# Exploring substitutions in a minibinder against enamine/imine deaminase

The target is enamine/imine deaminase.

Target sequence: MSRTLSTENAPAAIGPYVQGVDLGSMIITSGQIPVDPKTGDVPEDVAAQARQSLENVKAIVESAGLKVGDIVKTTVFVKDLNDFATVNAAYEAFFTEHKATFPARSCVEVARLPKDVKIEIEAIAVRR

Starting binder sequence: RRALSERRLERLARRELRREIPDIRERDLRRVVFFAFRDTFFAVFYLPDPDARGDGRGERILAIRIDRYSGRLLSAVQADLQ

In silico complex, binder last:
């Protein structure tokens, strides 16, 4: 049996999707675009967008009682792979700041993202 | 001891997918995520949710855990990521 995850510390779900699901042994977040949950704003800068998406992922993971260190897989959707070095620097800083090992990661270039953002990040975390 | 090959583990995960969703074809999947963590091989299969409303981004997920050394199925769980 699964549970829907919801927190005010990540952007509210719009339409038919939820912020994430708790499957017991693991949780899976929906893709997190870099909307600030308090203001509704999207940062212009791609590094700031990467950070905001990761903060939104963190909020969902924490709502299930897990930590950033429990994230074992991420998928990073980018509009433009030329941004990869900048995205990677922000990504590495985020996990290092949380004293977490780096999860396995896929990075995929996509034609278009919701709200024309530059990045979307989803994560899978494992309950120990 | 030695983990089973990635190819073998993927085959076992796809066998369980067909057990859970007998009419499934590869082209019906939106995407698949495979990864290993400690003693476990994880497979997450993403399917379109036929009942999704709104922008059509709703997905059904089948999450499978397999012991990467024995190949034993540890769990198979379906969920809606709406």
């Amino acid at each position: 049996m699964s549970r829907t995850l919801s927190t005010e510390n990540a952007p509210a779900a719009i339409g038919p999707y939820v912020q994430g699901v708790d499957l017991g042994s693991m949780i899976i977040t929906s893709g997190q675009i870099p909307v600030d949950p308090k203001t509704g704003d999207v940062p212009e800068d791609v590094a700031a967008q990467a950070r905001q998406s990761l903060e939104n992922v963190k909020a969902i993971v924490e709502s299930a009682g897990l930590k950033v260190g429990d994230i074992v897989k991420t998928t990073v959707f980018v509009k433009d792979l030329n941004d990869f070095a900048t995205v990677n620097a922000a990504y590495e800083a985020f996990f290092t700041e949380h004293k977490a090992t780096f999860p396995a990661r896929s990075c995929v270039e996509v034609a278009r993202l919701p709200k024309d953002v530059k990045i979307e990040i989803e994560a899978i975390a494992v309950r120990r | 001891r030695r983990a089973l090959s990635e190819r073998r583990l993927e085959r076992l995960a796809r066998r369980e997918l067909r057990r859970e969703i007998p009419d499934i074809r590869e082209r019906d999947l939106r995407r698949v995520v495979f990864f290993a963590f400690r003693d476990t091989f994880f497979a997450v299969f993403y399917l379109p949710d036929p009942d999704a409303r709104g922008d059509g981004r709703g997905e059904r997920i089948l999450a499978i855990r397999i012991d990467r050394y024995s190949g034993r199925l540890l769990s198979a769980v379906q969920a809606d990521l709406q």

All structures and outcomes described here are computational predictions, not measurements.

## V77Q

Each mutant is compared with its parent, the best design so far, which at first is the starting binder. Here glutamine replaces Val77, which sits on the binder's fourth strand and only grazes target Leu23. Up, down or flat: how does V77Q affect predicted binding?

Result: Up. Gln77 rests against target Leu23 and hydrogen-bonds to its backbone. The longer side chain probably helps by bringing an amide within reach of the main chain. V77Q is carried forward.

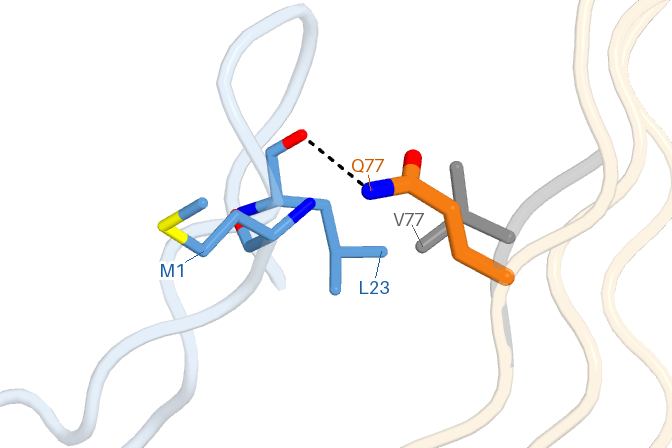
V77Q beside target Met1 and Leu23, with the old side chain in gray, the new one in orange and target residues in blue. Throughout, dashed lines are the polar contacts of just the one model drawn; the text follows the consensus of the predictions, so the two can differ.

## L81Y

Tyrosine replaces Leu81, which lies in the binder's C-terminal loop against target Gly20, Thr29 and Ser30. Is L81Y predicted to be a better binder, a worse binder or an equivalent one?

Result: A far worse binder. The binder shifts on the target, and Tyr81 meets target Thr4, Val18 and Val21 instead. Binder Gln77 and Ala79 gain contacts, while Arg31, Phe37 and Arg65 lose some. The bulky, polar-tipped ring may not fit where leucine sits. The parent stays.

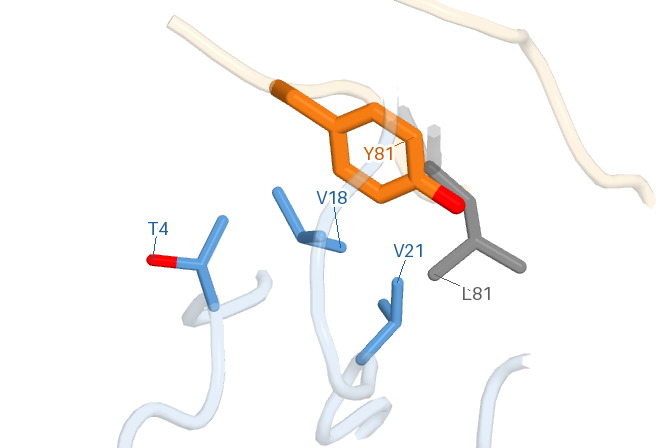
L81Y with target Thr4, Val18 and Val21, the parent overlaid on the new pose.

## A79W

Ala79, on the binder's fourth strand, touches target Val21 and now becomes tryptophan. Would A79W be expected to bind less well than the parent?

Result: Yes, far less well. Trp79 keeps target Val21 and reaches Ser2, but binder Arg65 loses its contact with target Met26. Accommodating so large a ring may disturb the fit of neighboring strands. Alanine is retained.

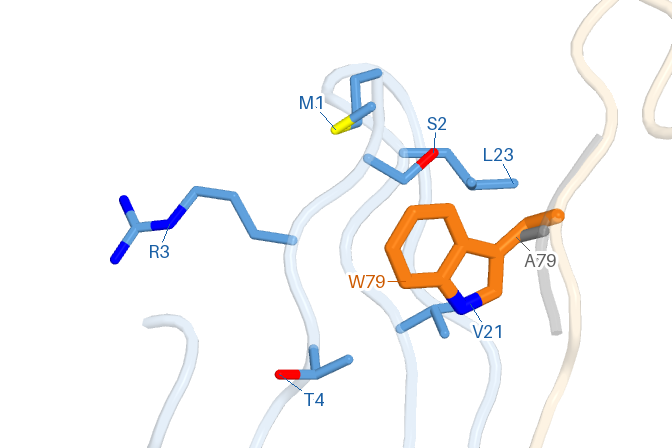
A79W among target Met1, Ser2, Arg3, Thr4, Val21 and Leu23.

## F37L/Q82M

Leucine replaces Phe37, which lies on the binder's first strand against target Val72 and Val126. Methionine replaces the binder's terminal Gln82, which touches target Tyr17. In which direction does F37L/Q82M push predicted binding?

Result: Steeply downward. Met82 contacts target Pro16 as well as Tyr17, but Leu37 keeps only Val126. Binder Arg31 also parts from target Phe77, and binder Arg65 loses its hydrogen bond to target Ser25. Poorer coverage of the valines is a plausible cause, though neither substitution is tested alone. Both are dropped.

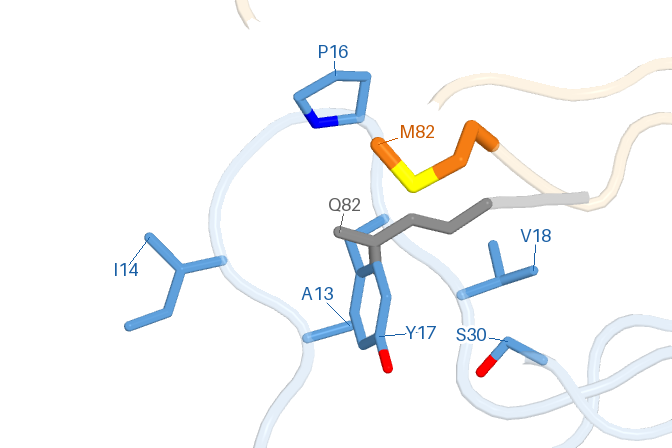
Q82M near target Ala13, Ile14, Pro16, Tyr17, Val18 and Ser30.

## D80S

Serine replaces Asp80, a residue on the binder's fourth strand that just brushes target Val18 and Val21. True or false: D80S weakens predicted binding?

Result: False; predicted binding barely shifts. Ser80 brushes the same valines, suggesting that this side chain adds little to the interface. The parent is unchanged.

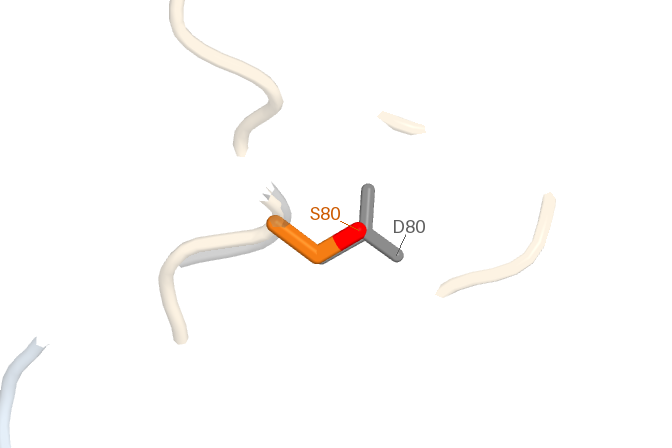
D80S, with no target residue close enough to be drawn.

## L81M

Binder Leu81, in contact with target Gly20, Thr29 and Ser30, becomes methionine. Does predicted binding go up, go down or stay flat?

Result: Flat. Met81 keeps those neighbors and adds target Val21 and Ile28. A flexible hydrophobic chain seems to stand in well for leucine, although the extra contacts bring no clear gain. The parent keeps leucine.

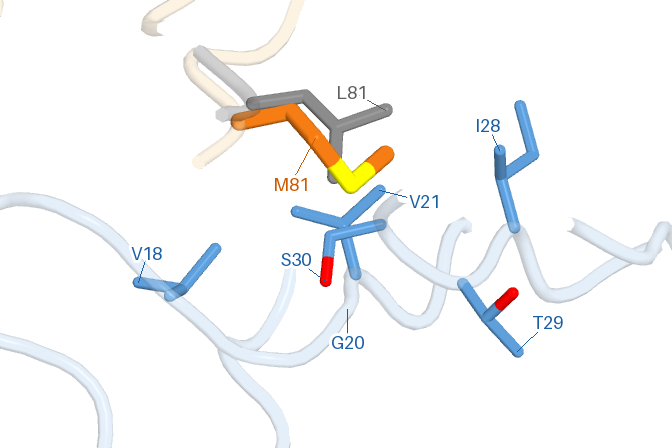
L81M among target Val18, Gly20, Val21, Ile28, Thr29 and Ser30.

## D80F/L81F

Adjacent binder residues both become phenylalanine: Asp80, which skims target Val18 and Val21, and Leu81, which sits against target Gly20, Thr29 and Ser30. Is the modelled binder better, worse or equivalent?

Result: Worse. Phe80 only skims target Val21, while Phe81 contacts Val18, Gly20, Val21, Ile28 and Thr29 but leaves Ser30. Binder Gln82 gains backbone hydrogen bonds with target Pro16 and Tyr17, and binder Arg65 loses its bond to target Ser25. Together with L81Y, this suggests that rigid rings suit position 81 poorly, though D80F may share the blame. Neither is kept.

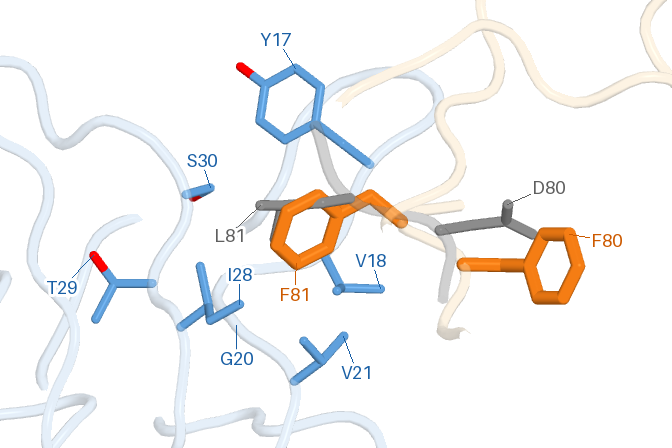
D80F/L81F with target Tyr17, Val18, Gly20, Val21, Ile28, Thr29 and Ser30.

## Q82N

The binder's terminal Gln82, which leans on target Tyr17, is shortened to asparagine. Would Q82N be predicted to bind less well than the parent?

Result: No, about as well. Asn82 forms backbone-to-backbone hydrogen bonds with target Tyr17 and Val18, while binder Arg65 loses its bond to target Ser25. Hydrogen bonds at a chain end may yield little because they replace bonds to water. The parent stays.

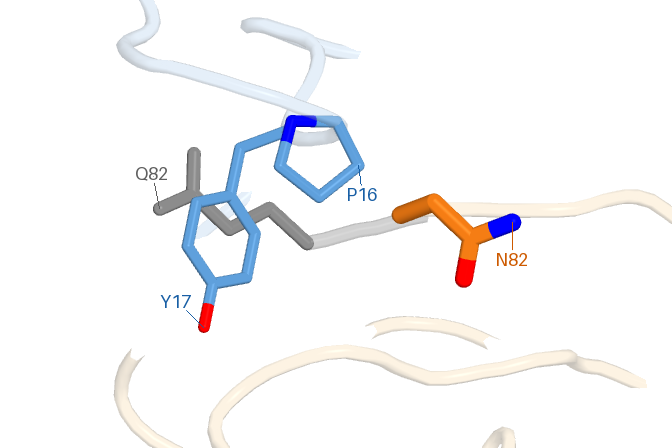
Q82N beside target Pro16 and Tyr17, the parent overlaid on the new pose.

## V33A/D55S

Alanine replaces Val33, which touches target Lys73 from the binder's first strand. Serine replaces Asp55, a binder loop residue with no lasting target contact. Which way does V33A/D55S push computed binding?

Result: Nowhere; it stays about level. Ala33 lightly touches target Lys73 and Ile124, and Ser55 grazes target Pro16. The hydrogen bond from binder Arg65 to target Ser25 again disappears, so neither that bond nor valine's full bulk appears essential here. Neither substitution is adopted.

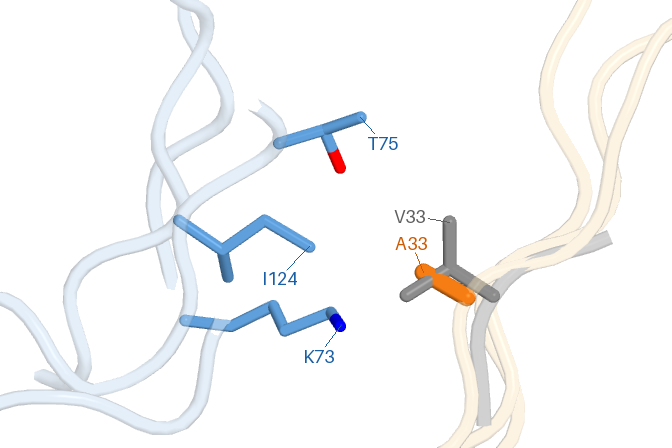
V33A near target Lys73, Thr75 and Ile124.

## F34R

Arginine replaces Phe34, a residue on the binder's first strand that makes no consistent contact with the target. True or false: F34R gives a weaker predicted binder?

Result: False; it is predicted to be stronger. Arg34 has no consistent target contact either, and binder Ala63 loses its contact with target Met26. The contacts do not explain the gain. F34R joins V77Q in the parent.

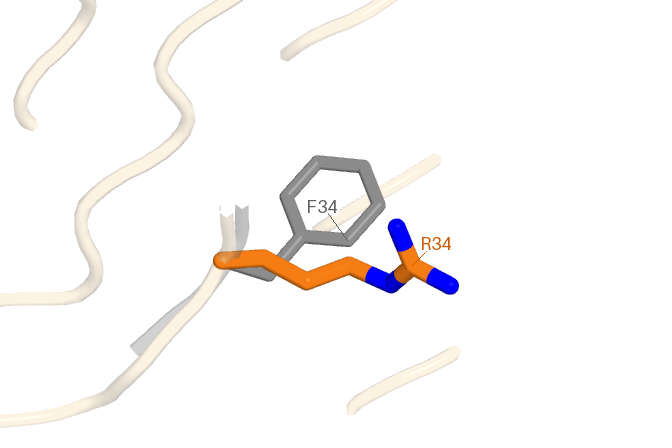
F34R, with no target residue near enough to appear.

## D49E/L81Q

Glutamate replaces Asp49, a binder loop residue without a regular target partner. Glutamine replaces binder Leu81, which rests on target Gly20, Thr29 and Ser30. Up, down or flat: what happens to predicted binding?

Result: Down, by a long way. The binder can no longer be placed reliably on the target, so its contacts cannot be read. A polar amide in leucine's largely nonpolar surroundings is the likelier cause, but D49E cannot be excluded. Both are discarded.

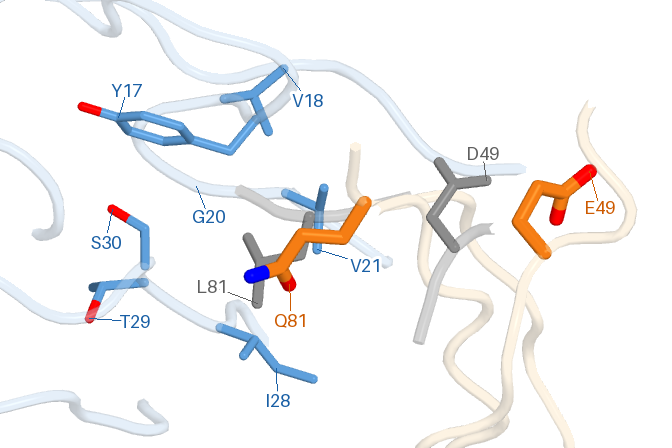
D49E/L81Q with target Tyr17, Val18, Gly20, Val21, Ile28, Thr29 and Ser30.

## G58A

Gly58, in a binder loop that brushes target Tyr17, becomes alanine. Should we expect a better binder, a worse one or an equivalent one?

Result: Equivalent. Ala58 makes no lasting target contact, and binder Phe37 loses a contact with target Arg128. The loop apparently tolerates a methyl group without profiting from it. Glycine stays.

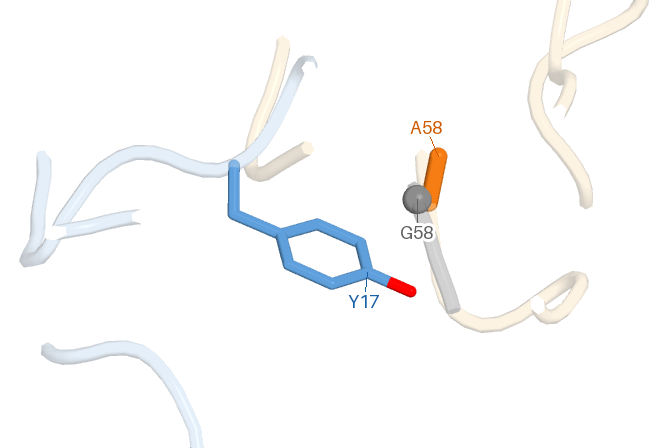
G58A near target Tyr17.

## A79V

Valine replaces Ala79, which meets target Val21 from the binder's fourth strand. Would A79V be expected to bind less well than the parent?

Result: Yes, less well. Val79 contacts target Leu23 instead of Val21. Valine generally suits strands, so this outcome, alongside A79W, points to limited room at the interface. Alanine remains.

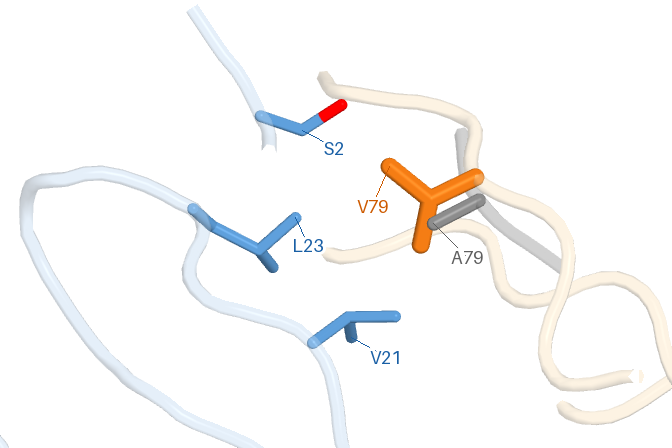
A79V with target Ser2, Val21 and Leu23.

## R38N/R65D

Asparagine replaces Arg38, a binder loop residue close to the like charge of target Arg128. Aspartate replaces Arg65 on the binder's third strand, which hydrogen-bonds to target Ser25 and lies along Ser25 and Met26. In which direction does R38N/R65D move predicted binding?

Result: Sharply downward. Asn38 removes the charge clash but finds no steady partner. Asp65 keeps the hydrogen bond yet loses the packing against target Ser25 and Met26, although binder Val44 now reaches Met26. Losing the long side chain at 65 may outweigh any electrostatic relief, but the two effects are not separated. Both arginines stay.

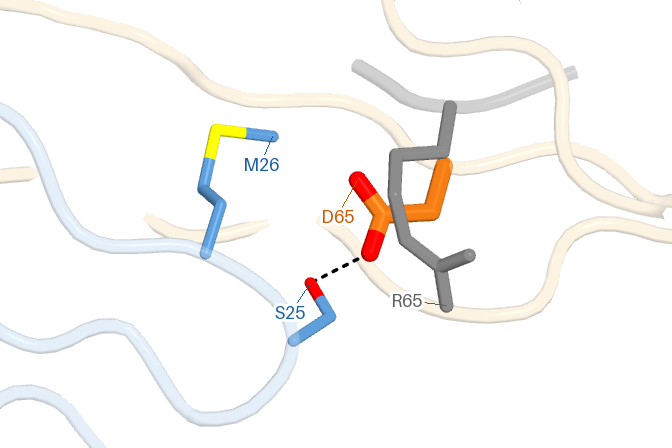
R65D beside target Ser25 and Met26.

## L81M/Q82D

Binder Leu81, against target Gly20, Thr29 and Ser30, becomes methionine, and binder Gln82, against target Tyr17, becomes aspartate. True or false: L81M/Q82D weakens modelled binding?

Result: False; modelled binding strengthens. Met81 contacts target Val21 and Ser30 and makes a backbone-to-backbone hydrogen bond with Val18. Asp82 only skims target Pro16, Tyr17 and Val18. L81M alone is neutral in an earlier parent, so aspartate or the combination may help seat the tail's backbone. Q82D is not tested alone, and both substitutions are carried forward.

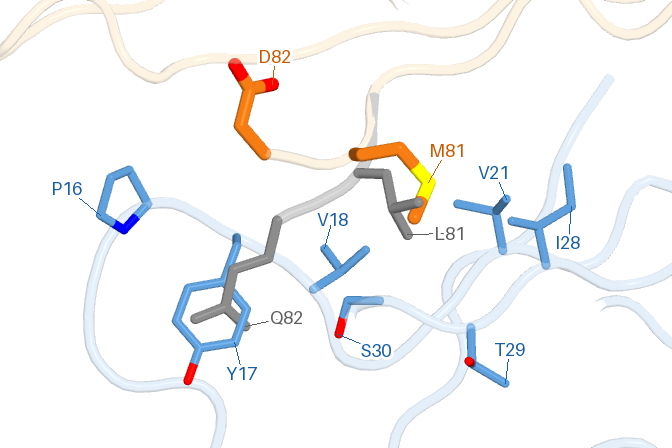
L81M/Q82D with target Pro16, Tyr17, Val18, Val21, Ile28, Thr29 and Ser30.

## V33A/Q77N

Alanine replaces binder Val33, which touches target Lys73. Asparagine replaces binder Gln77, which rests on target Leu23 and hydrogen-bonds to its backbone. Is predicted binding up, down or flat?

Result: Far down. Ala33 still touches target Lys73 and Asn77 still touches Leu23, but the hydrogen bond to Leu23 is gone, as is the backbone bond between binder Met81 and target Val18. New contacts from binder Arg31, Val44 and Tyr46 do not compensate. Since V33A is tolerated alongside D55S, asparagine's shorter reach is the likelier cause. The parent stays.

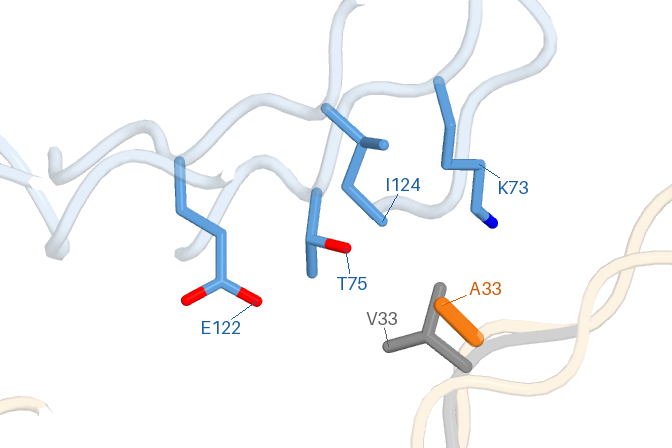
V33A with target Lys73, Thr75, Glu122 and Ile124.

## F34R/V77Q/L81M/Q82D

The best design overall carries these four substitutions. It is predicted to bind far better than the starting binder, and its interface is modelled with confidence.

Final binder sequence: RRALSERRLERLARRELRREIPDIRERDLRRVVRFAFRDTFFAVFYLPDPDARGDGRGERILAIRIDRYSGRLLSAQQADMD

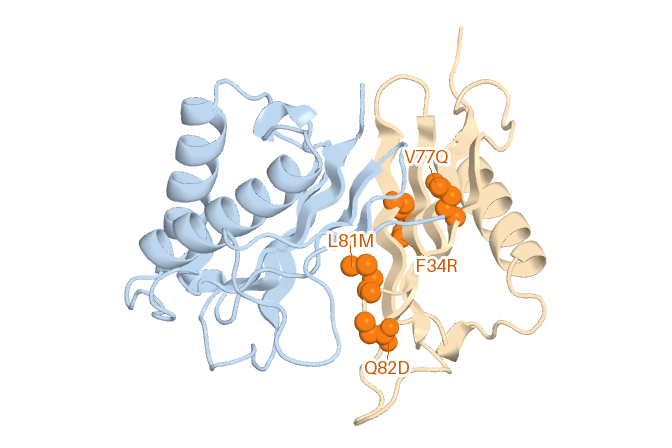
The final complex, with the target in pale blue, the binder in pale orange and the side chains that differ from the start as orange spheres.

## What this target wants from a binder

The predictions favor strands that lay hydrophobic side chains across the target's own strands. Binder Phe35 and Phe37 together cover target Val72, Lys73, Ile124, Val126 and Arg128. Binder Phe42 and Ala63 meet target Met26 in the final model, while binder Val44 and Ile61 meet target Ile28. Binder Arg31 adds a salt bridge to target Glu122. Most of these positions are never varied, so their roles are inferred from structure alone.

Among the varied binder positions, the predictions favor glutamine at 77, long enough to reach the backbone of target Leu23, and a small alanine at 79 against target Val21. At 81 they favor a nonaromatic hydrophobic side chain, leucine or methionine, with the best result coming from methionine beside Asp82. They also prefer arginine to phenylalanine at 34, for reasons the contacts do not reveal.

The predictions argue against enlarging binder Ala79 or placing tyrosine at 81. Less certainly, because the evidence comes from double mutants, they also disfavor phenylalanine or glutamine at 81 and smaller replacements for binder Phe37, Arg65 and Gln77.